# A Helical Minibinder Against an eL8/eL30/eS12/Gadd45 Domain

The target was a Eubacteriales protein containing a ribosomal protein eL8/eL30/eS12/Gadd45 domain.

Target sequence: MNEKERLLSFLGIARRAQKLSMGADAAQEAMQKGKTKLLLLASDLSERSERSARAAAQAASTPVLPAGVTMDEIAFSVGKRTGILAVNDSGFAGKLRAMLEEAAPAGMTEEVDSIDD

Starting binder, 92 residues: SEEEDEEFLQDVLELLEDDPELQEKVREVFEEAKGMPRGQAVLLLPTTFMPPEDVKKMSKKEREELIEFARKNYGDEVADKLDEFFKKVLAQ

Here is the predicted structure of the unmutated complex.
Amino acid sequence: MNEKERLLSFLGIARRAQKLSMGADAAQEAMQKGKTKLLLLASDLSERSERSARAAAQAASTPVLPAGVTMDEIAFSVGKRTGILAVNDSGFAGKLRAMLEEAAPAGMTEEVDSIDD
Amino acid sequence: SEEEDEEFLQDVLELLEDDPELQEKVREVFEEAKGMPRGQAVLLLPTTFMPPEDVKKMSKKEREELIEFARKNYGDEVADKLDEFFKKVLAQ
Repeated sequence: MNEKERLLSFLGIARRAQKLSMGADAAQEAMQKGKTKLLLLASDLSERSERSARAAAQAASTPVLPAGVTMDEIAFSVGKRTGILAVNDSGFAGKLRAMLEEAAPAGMTEEVDSIDD
Repeated sequence: SEEEDEEFLQDVLELLEDDPELQEKVREVFEEAKGMPRGQAVLLLPTTFMPPEDVKKMSKKEREELIEFARKNYGDEVADKLDEFFKKVLAQ
């Protein structure tokens, strides 16, 4: 598998493990309840939706990271077309951060905790 | 690489330590994927990990769009497996 295939596979597993809130409303609810450890944004999310999601994450002190995949790719992986995924488990969030930092240039993280190793 | 895929599998299994049923399913999917180009069987995640009730909530249009996306991006084998999965769930 390449890096994108592993990422999309992992998102599908996270969905099946019930560790995802999918979509803007579900993600906002999870963040407001303090459950979300990482918010992922699709690469083709509209500027308005992205701004709104980032504001909600800031209000909840939830780290945000670009997922590097489109809403269509997310739909294939998790079964729902959305640009917003809330990751509600620290272990899953940590693995996702590590996978996304490996795929991205240094300094692409959203001013949140650095990934060890 | 095959080493990277094995490391990924081990990380996933560790994260699922409290869910042995899902661990077993993940092992099965990875074993099936060994016979597919570049592990594309794992990209059948809606077909393997999606709860049947969520498949039943999808419209016919939504299912057809996912099948077409799979065919365009991953080829006929992946798309046909997705189609088979949807038919299997809907026959239940």

The site was largely helical. The binder's first two helices lay against the target's Phe10, Ile13 and Phe92, while its third and fifth met the target's Phe76. Around these nonpolar patches stood the target's Arg6, Arg15, Arg16 and Lys95, with Met1 at one edge.

All structures and binding outcomes here were computed, not measured. Each mutant was built on, and compared with, the best design so far, called the working design. Mutated residues always belong to the binder.

## 1. Positions 8, 40 and 45

This mutant had lysine in place of Phe8, glutamate in place of Gln40 and tyrosine in place of Leu45. Phe8 had rested on the target's Met1, Arg6, Ser9, Phe10 and Met99, and Leu45 on Ser9; Gln40 had no lasting contact.

The mutant was predicted to bind far less tightly than the working design. Lys8 lost the ring's packing and sat near the target's like-charged Arg6. Tyr45 extended to the target's Gly12 and Ile13, and Glu40 made no lasting contact. No single mutation could be blamed.

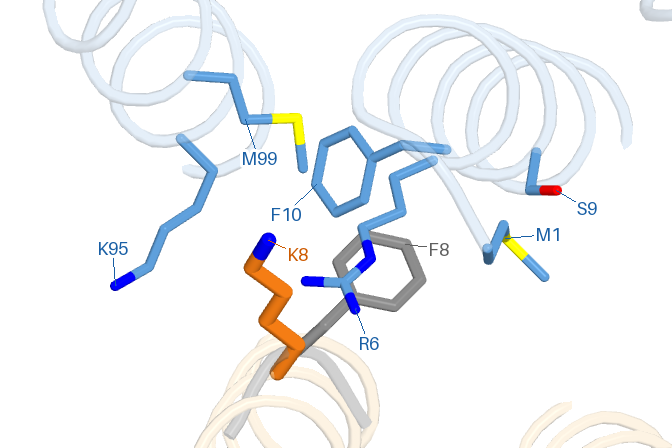
Lysine in place of Phe8 near the target's Arg6 and Phe10, with the old side chain gray, the new one orange and target residues blue. Each close-up shows one of several predicted models, with close polar atoms joined by dashes; the text goes by what most predictions agree on, which may be fewer bonds.

## 2. Positions 16 and 66

Phenylalanine stood in place of Leu16, which had grazed the target's Ile13, Ala17 and Phe92, and glutamine in place of Leu66, which had lain against its Ala75.

The pair was judged likely to be highly detrimental to binding. No reliable bound arrangement emerged, so contacts offered no explanation, though a rigid ring may have been too bulky at position 16.

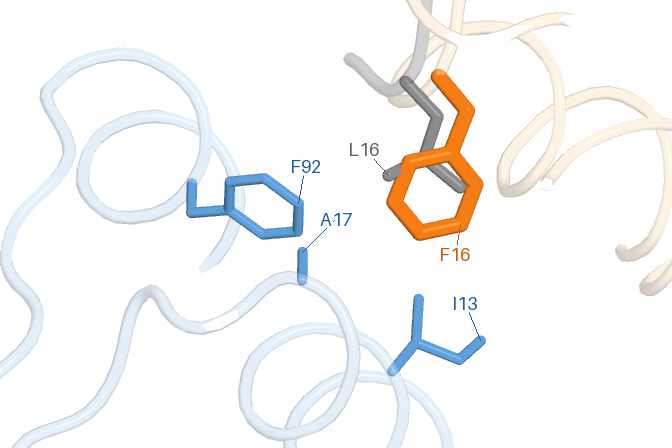
Phenylalanine in place of Leu16, with the target's Ile13, Ala17 and Phe92.

## 3. Positions 38 and 45

The mutations were tyrosine in place of Arg38, which had brushed the target's Met1 and Glu5, and threonine in place of Leu45, the neighbor of its Ser9.

Predicted binding was roughly a tie with the working design. Tyr38 found no stable partner, and the shorter Thr45 only skimmed the target around Ser9. Neither original contact seemed essential at this stage.

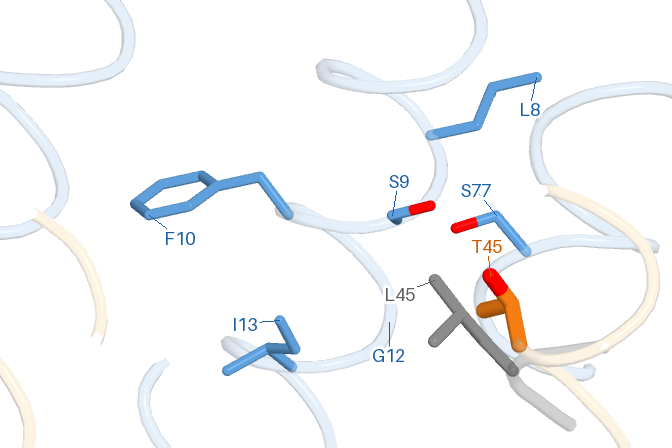
Threonine in place of Leu45, with the target's Ser9, Gly12 and Ser77.

## 4. Positions 15, 66 and 69

This mutant carried alanine in place of Leu15, glutamine in place of Leu66 and tyrosine in place of Phe69. Leu15 had touched the target's Phe10, Gly91, Phe92 and Lys95; Leu66 its Ala75; and Phe69 its Asp72, Glu73 and Phe76.

Estimated affinity was close to that of the working design. Ala15 still met both target phenylalanines, Gln66 hydrogen-bonded to the target's Ala75 backbone, and Tyr69 kept the old ring's partners. Tolerance of Gln66 here cast suspicion on Phe16 in mutant 2.

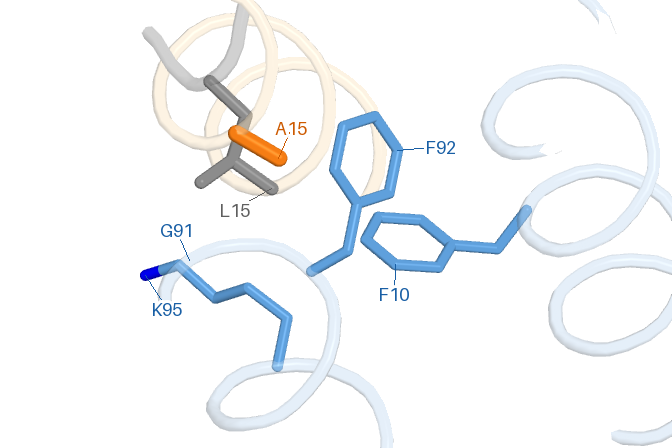
Alanine in place of Leu15, with the target's Phe10 and Phe92.

## 5. Positions 1, 5 and 82

Lysine went in place of Ser1, serine in place of Asp5 and tryptophan in place of Leu82. Asp5 had formed a salt bridge with the target's Arg6 and a hydrogen bond to its Met1 backbone. Ser1 and Leu82 had lightly touched its Arg6 and Phe76, respectively.

In the model, this binder underperformed the working design. Trp82 settled against the target's Phe76, but Lys1 and Ser5 held no contacts. Losing the carboxylate that joined Arg6 to the binder was a plausible cost.

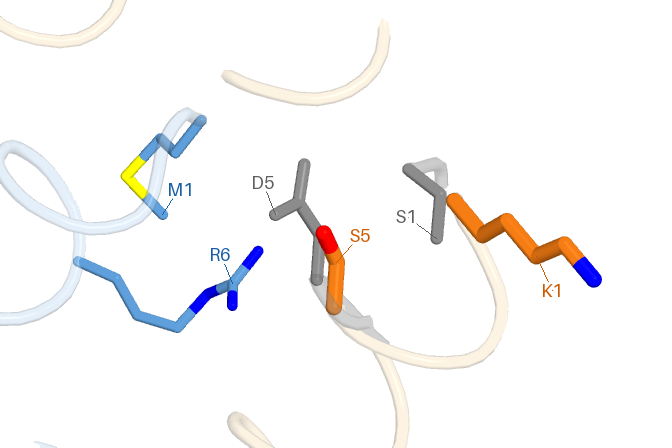
Serine in place of Asp5 and lysine in place of Ser1, with the target's Met1 and Arg6.

## 6. Positions 8 and 22

Aspartate was put in place of Phe8, the ring beside the target's Arg6 and Phe10, and tryptophan in place of Leu22, which had covered its Arg16 and Ala17.

The mutations were expected to weaken the complex greatly. Asp8 formed a salt bridge with the target's Arg6, but the binder's Asp5 lost its own, so one ion pair apparently just displaced another. Trp22 kept only the target's Arg16, and the binder's Val26 and Phe30 lost their packing, suggesting a disturbed second helix.

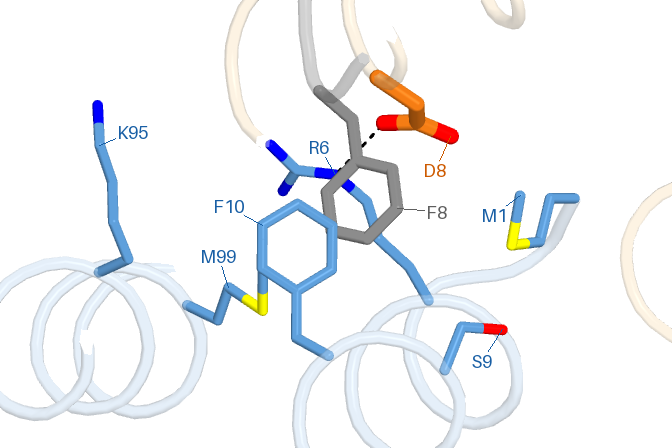
Aspartate in place of Phe8, with the target's Met1, Arg6 and Phe10.

## 7. Positions 7, 46 and 50

This mutant had lysine in place of Glu7, valine in place of Pro46 and arginine in place of Met50. Glu7 had no steady partner, Pro46 had leaned on the target's Phe76, and Met50 had grazed its Arg16 and Gly79.

The complex was predicted to be tighter, and the mutant became the working design. Val46 touched the target's Phe76 and Ser77, while Arg50 hydrogen-bonded to the backbone of both and lay against Gly79. Arginine is well suited to the free carbonyls at a helix end, which may explain the gain, although no mutation was tested alone. Lys7 sat near the target's like-charged Lys95.

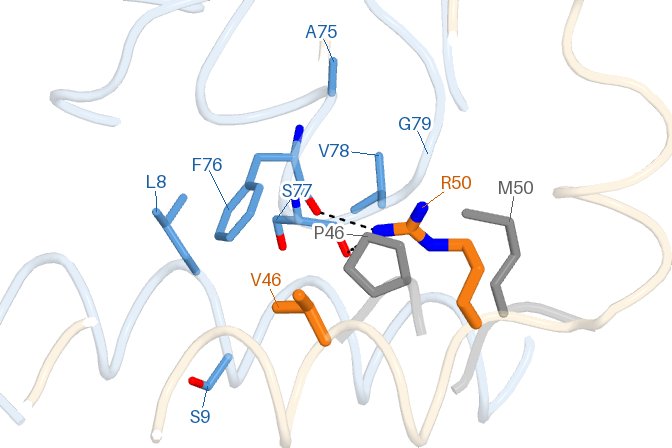
Arginine in place of Met50 and valine in place of Pro46, with the target's Phe76, Ser77 and Gly79.

## 8. Positions 5, 30 and 66

The mutations were glutamate in place of Asp5, leucine in place of Phe30 and tryptophan in place of Leu66. Asp5 had bonded to the target's Met1 and Arg6, Phe30 had touched Met1, and Leu66 now spanned Ala75 and Phe76.

The set was rated as probably detrimental to binding. Glu5 kept the backbone hydrogen bond but lost the salt bridge, and Leu30 scarcely reached the target's Met1. These losses may have outweighed the added contact between Trp66 and the target's Gly79.

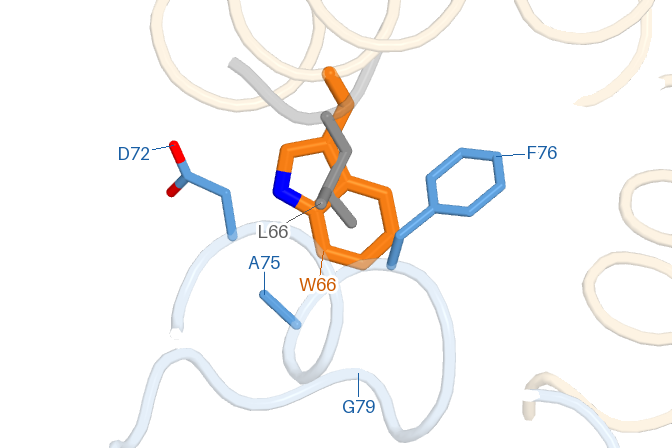
Tryptophan in place of Leu66, with the target's Ala75, Phe76 and Gly79.

## 9. Positions 39, 43 and 66

Valine stood in place of Gly39, which had skimmed the target's Glu5. Phenylalanine stood in place of both Leu43 and Leu66, each a neighbor of its Phe76.

Predicted binding gave the working design a large advantage. Both rings kept the leucines' partners without adding any, and Val39 made no lasting contact. The contacts did not account for so large a drop; crowding was one possibility.

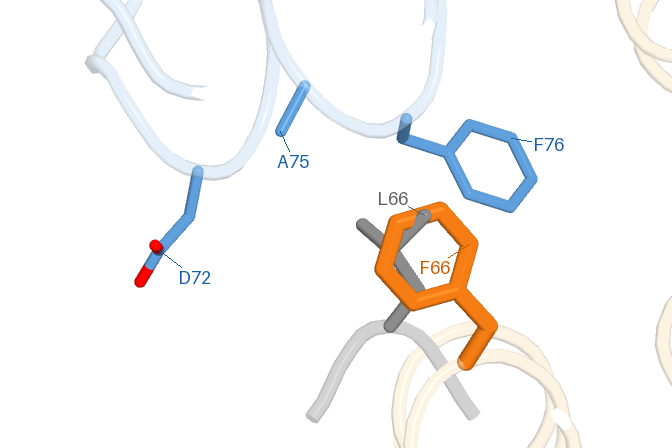
Phenylalanine in place of Leu66, with the target's Ala75 and Phe76.

## 10. Positions 8 and 45

Lysine went in place of Phe8, then touching the target's Met1, Arg6, Phe10 and Met99, and phenylalanine in place of Leu45, which lay on its Met1 and Ser9.

Affinity was estimated to be higher, and both mutations were carried into the working design. Phe45 kept the leucine's partners, the binder's Arg38 and Val42 closed onto the target's Met1, and its Pro51 met the target's Arg16. Lys8 again sat beside the target's Arg6, so improved packing seemed the likelier benefit. Mutant 1 had carried the same lysine, whose effect evidently could not be read apart from its surroundings.

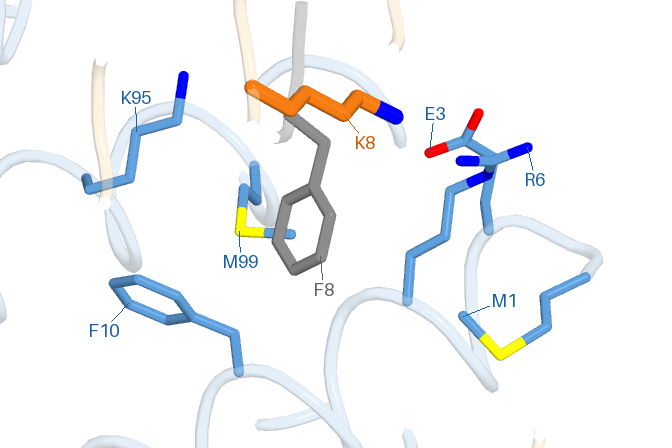
Lysine in place of Phe8, with the target's Met1, Arg6 and Phe10.

## 11. Positions 15 and 82

This mutant carried alanine in place of Leu15, which had packed against the target's Phe10, Gly91 and Phe92, and phenylalanine in place of Leu82, at the fringe of its Phe76.

The binder roughly matched the working design in predicted binding. Ala15 retained only the target's Phe92, while Phe82 met its Phe76. New salt bridges, from the binder's Glu4 to the target's Arg6 and from Lys8 to its Glu102, may have offset the lost packing.

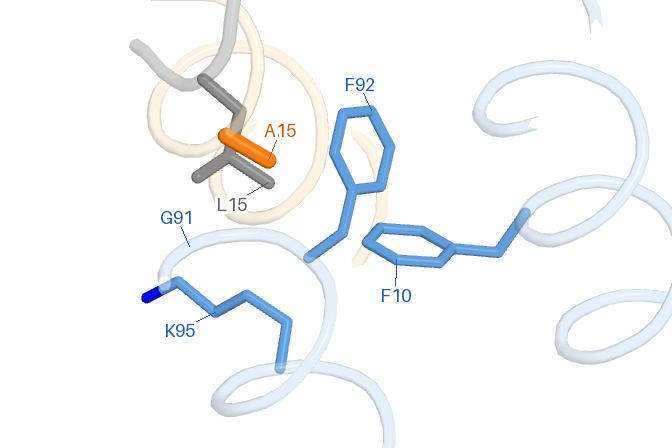
Alanine in place of Leu15, with the target's Phe10, Gly91 and Phe92.

## 12. Positions 4 and 16

Arginine was put in place of Glu4, which had sat near the target's like-charged Glu3, and tryptophan in place of Leu16, now resting on its Phe92.

The pair was expected to weaken the complex severely. As in mutant 2, no dependable bound arrangement was found. Both mutants had an aromatic residue at position 16, suggesting limited room there, though neither isolated it.

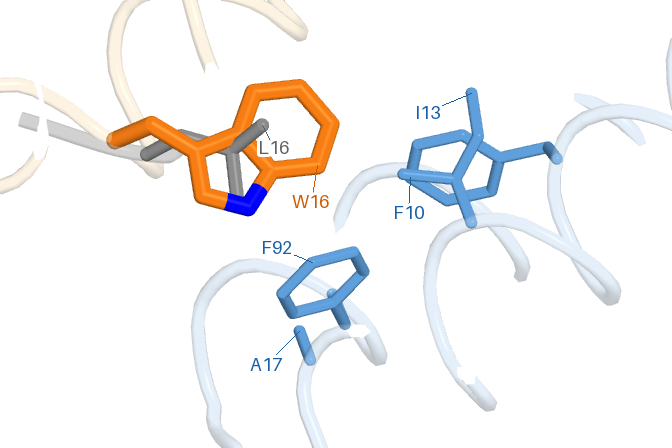
Tryptophan in place of Leu16, with the target's Phe10, Ile13 and Phe92.

## 13. Positions 11 and 69

The mutations were glutamate in place of Asp11, salt-bridged to the target's Lys95, and tyrosine in place of Phe69, which lay across its Asp72, Glu73 and Phe76.

The mutant was predicted to bind about as tightly as the working design. Glu11 preserved the salt bridge and Tyr69 the ring contacts. The flexible target lysine could presumably accommodate either acid.

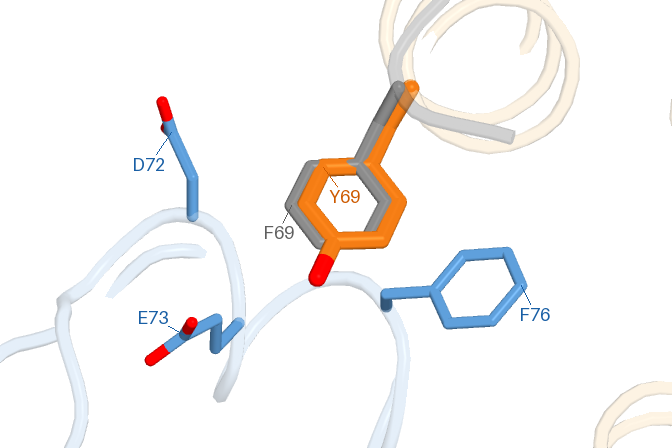
Tyrosine in place of Phe69, with the target's Asp72, Glu73 and Phe76.

## 14. Positions 15, 42 and 45

This mutant had methionine in place of Leu15, glutamine in place of Val42 and leucine in place of Phe45. Leu15 had adjoined the target's Phe10, Gly91 and Phe92; Val42 its Met1 and Glu5; and Phe45 its Met1 and Ser9.

The combination was judged likely to harm binding greatly. Met15 added the target's Lys95 to its contacts. Gln42 left the target's Met1 and hydrogen-bonded to Ser9, which Leu45 no longer touched. The new bond may have been a poor exchange for nonpolar packing.

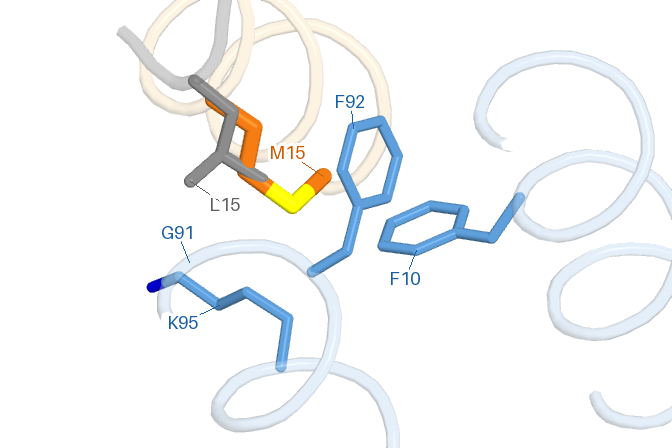
Methionine in place of Leu15, with the target's Phe10, Phe92 and Lys95.

## 15. Positions 15 and 51

Arginine stood in place of Leu15, beside the target's Phe10 and Phe92, and asparagine in place of Pro51, which had rested on its Arg16.

The computed comparison strongly favored the working design. Arg15 of the binder lost the target's Phe10, and Asn51 merely brushed the target's Arg15. A positive charge probably fitted poorly between aromatic rings and the target's Lys95, and removing proline may have loosened the loop.

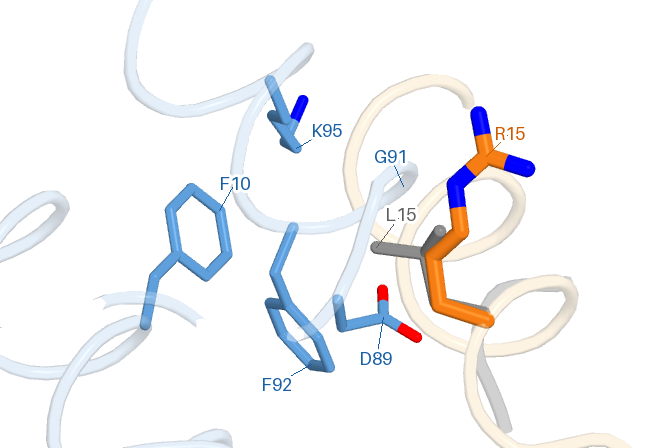
Arginine in place of Leu15, with the target's Phe10, Phe92 and Lys95.

## 16. Positions 51 and 70

Glutamine went in place of Pro51, against the target's Arg16, and valine in place of Ala70, against its Phe76.

Estimated affinity was lower than that of the working design. Both new residues kept those partners, but the binder's Phe69 lost the target's Phe76, and its Tyr74 lost a hydrogen bond to the target's Glu5. The bulkier valine may have shifted the fifth helix.

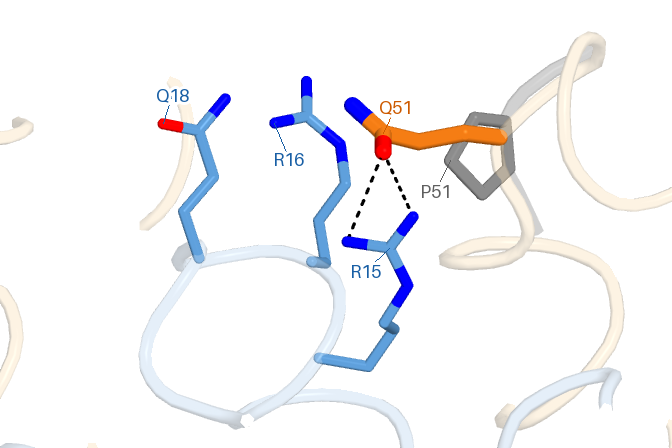
Glutamine in place of Pro51, with the target's Arg15 and Arg16.

## 17. Positions 41 and 69

This mutant carried tryptophan in place of Ala41, which had just reached the target's Met1, and tyrosine in place of Phe69, beside its Asp72, Glu73 and Phe76.

The binder was predicted to fall far short of the working design. Trp41 took over the target's Met1, which the binder's Arg38, Val42 and Phe45 all lost, and Tyr69 lost the target's Asp72. Since Tyr69 had been tolerated earlier, the intruding indole was the likelier cause.

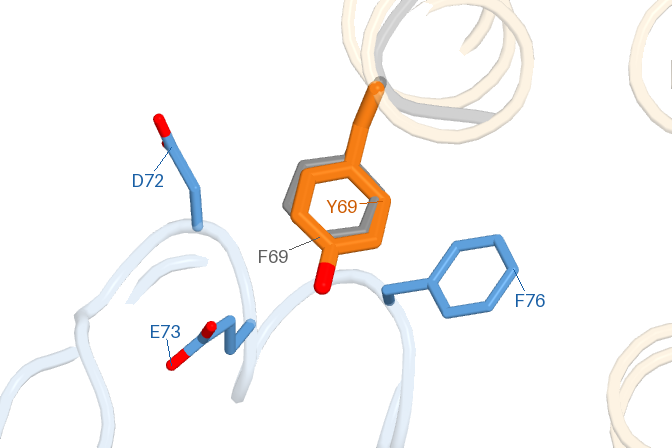
Tyrosine in place of Phe69, with the target's Asp72, Glu73 and Phe76.

## 18. Positions 25 and 41

The mutations were isoleucine in place of Lys25, near the target's like-charged Arg16, and glycine in place of Ala41, at the edge of its Met1.

They were expected to weaken the complex markedly. Ile25 only grazed the target's Arg16 and Gly41 had no stable contact, while the binder's Arg38 lost the target's Met1 and Pro51 its Arg16. Glycine may have destabilized the third helix, outweighing any relief of repulsion.

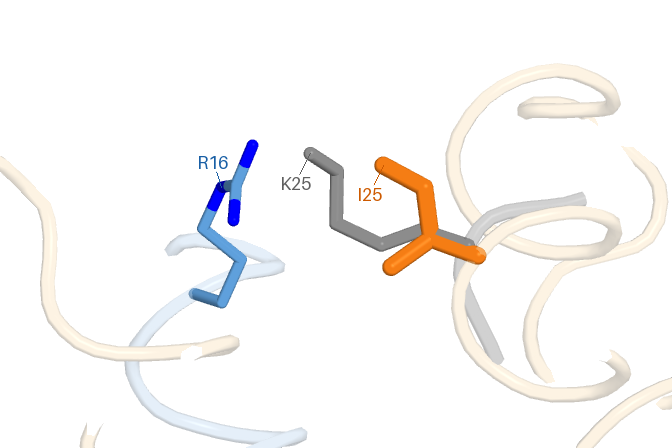
Isoleucine in place of Lys25, with the target's Arg16.

## The resulting design

Mutant 10 was the best overall, predicted to bind far better than the starting design through a confidently modelled interface. It carried lysine in place of Glu7 and Phe8, phenylalanine in place of Leu45, valine in place of Pro46 and arginine in place of Met50.

Final sequence: SEEEDEKKLQDVLELLEDDPELQEKVREVFEEAKGMPRGQAVLLFVTTFRPPEDVKKMSKKEREELIEFARKNYGDEVADKLDEFFKKVLAQ

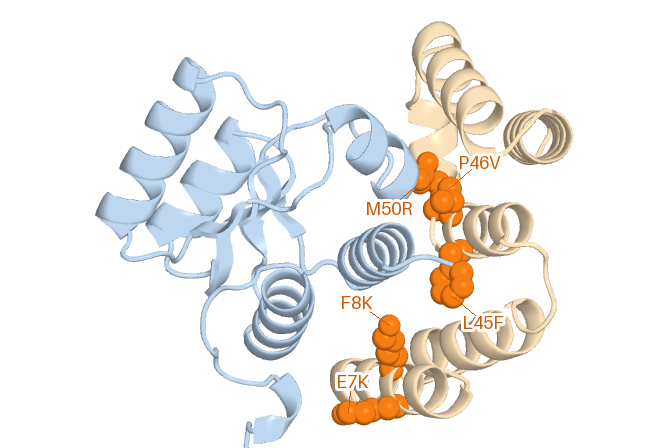
The final complex, with the target pale blue, the binder pale orange and side chains that differ from the start as orange spheres.

## What this target asked of a binder

The predictions favored aliphatic side chains at binder positions 12, 15, 16, 22 and 26, over the target's Phe10, Ile13, Ala17 and Phe92. Position 15 tolerated alanine. They also favored enclosing the target's Met1 with Arg38, Val42 and Phe45, while keeping alanine at 41.

Around the target's Phe76, the preferred design combined valine at 46, an aromatic ring at 69 and alanine at 70, with arginine at 50 bonding to the target's backbone. Acids at binder positions 5, 11 and 54 paired with the target's Arg6, Lys95 and Arg15, and the binder's Phe49 and Pro51 rested on its Arg16.

The predictions disfavored mutants with aromatic residues at 16 or 66, arginine at 15, tryptophan or glycine at 41, or replacements for Asp5 or Pro51. Each came with other mutations, so these cautions remain inferences. Added bulk or a new salt bridge was no guarantee of better predicted binding when neighboring contacts were lost.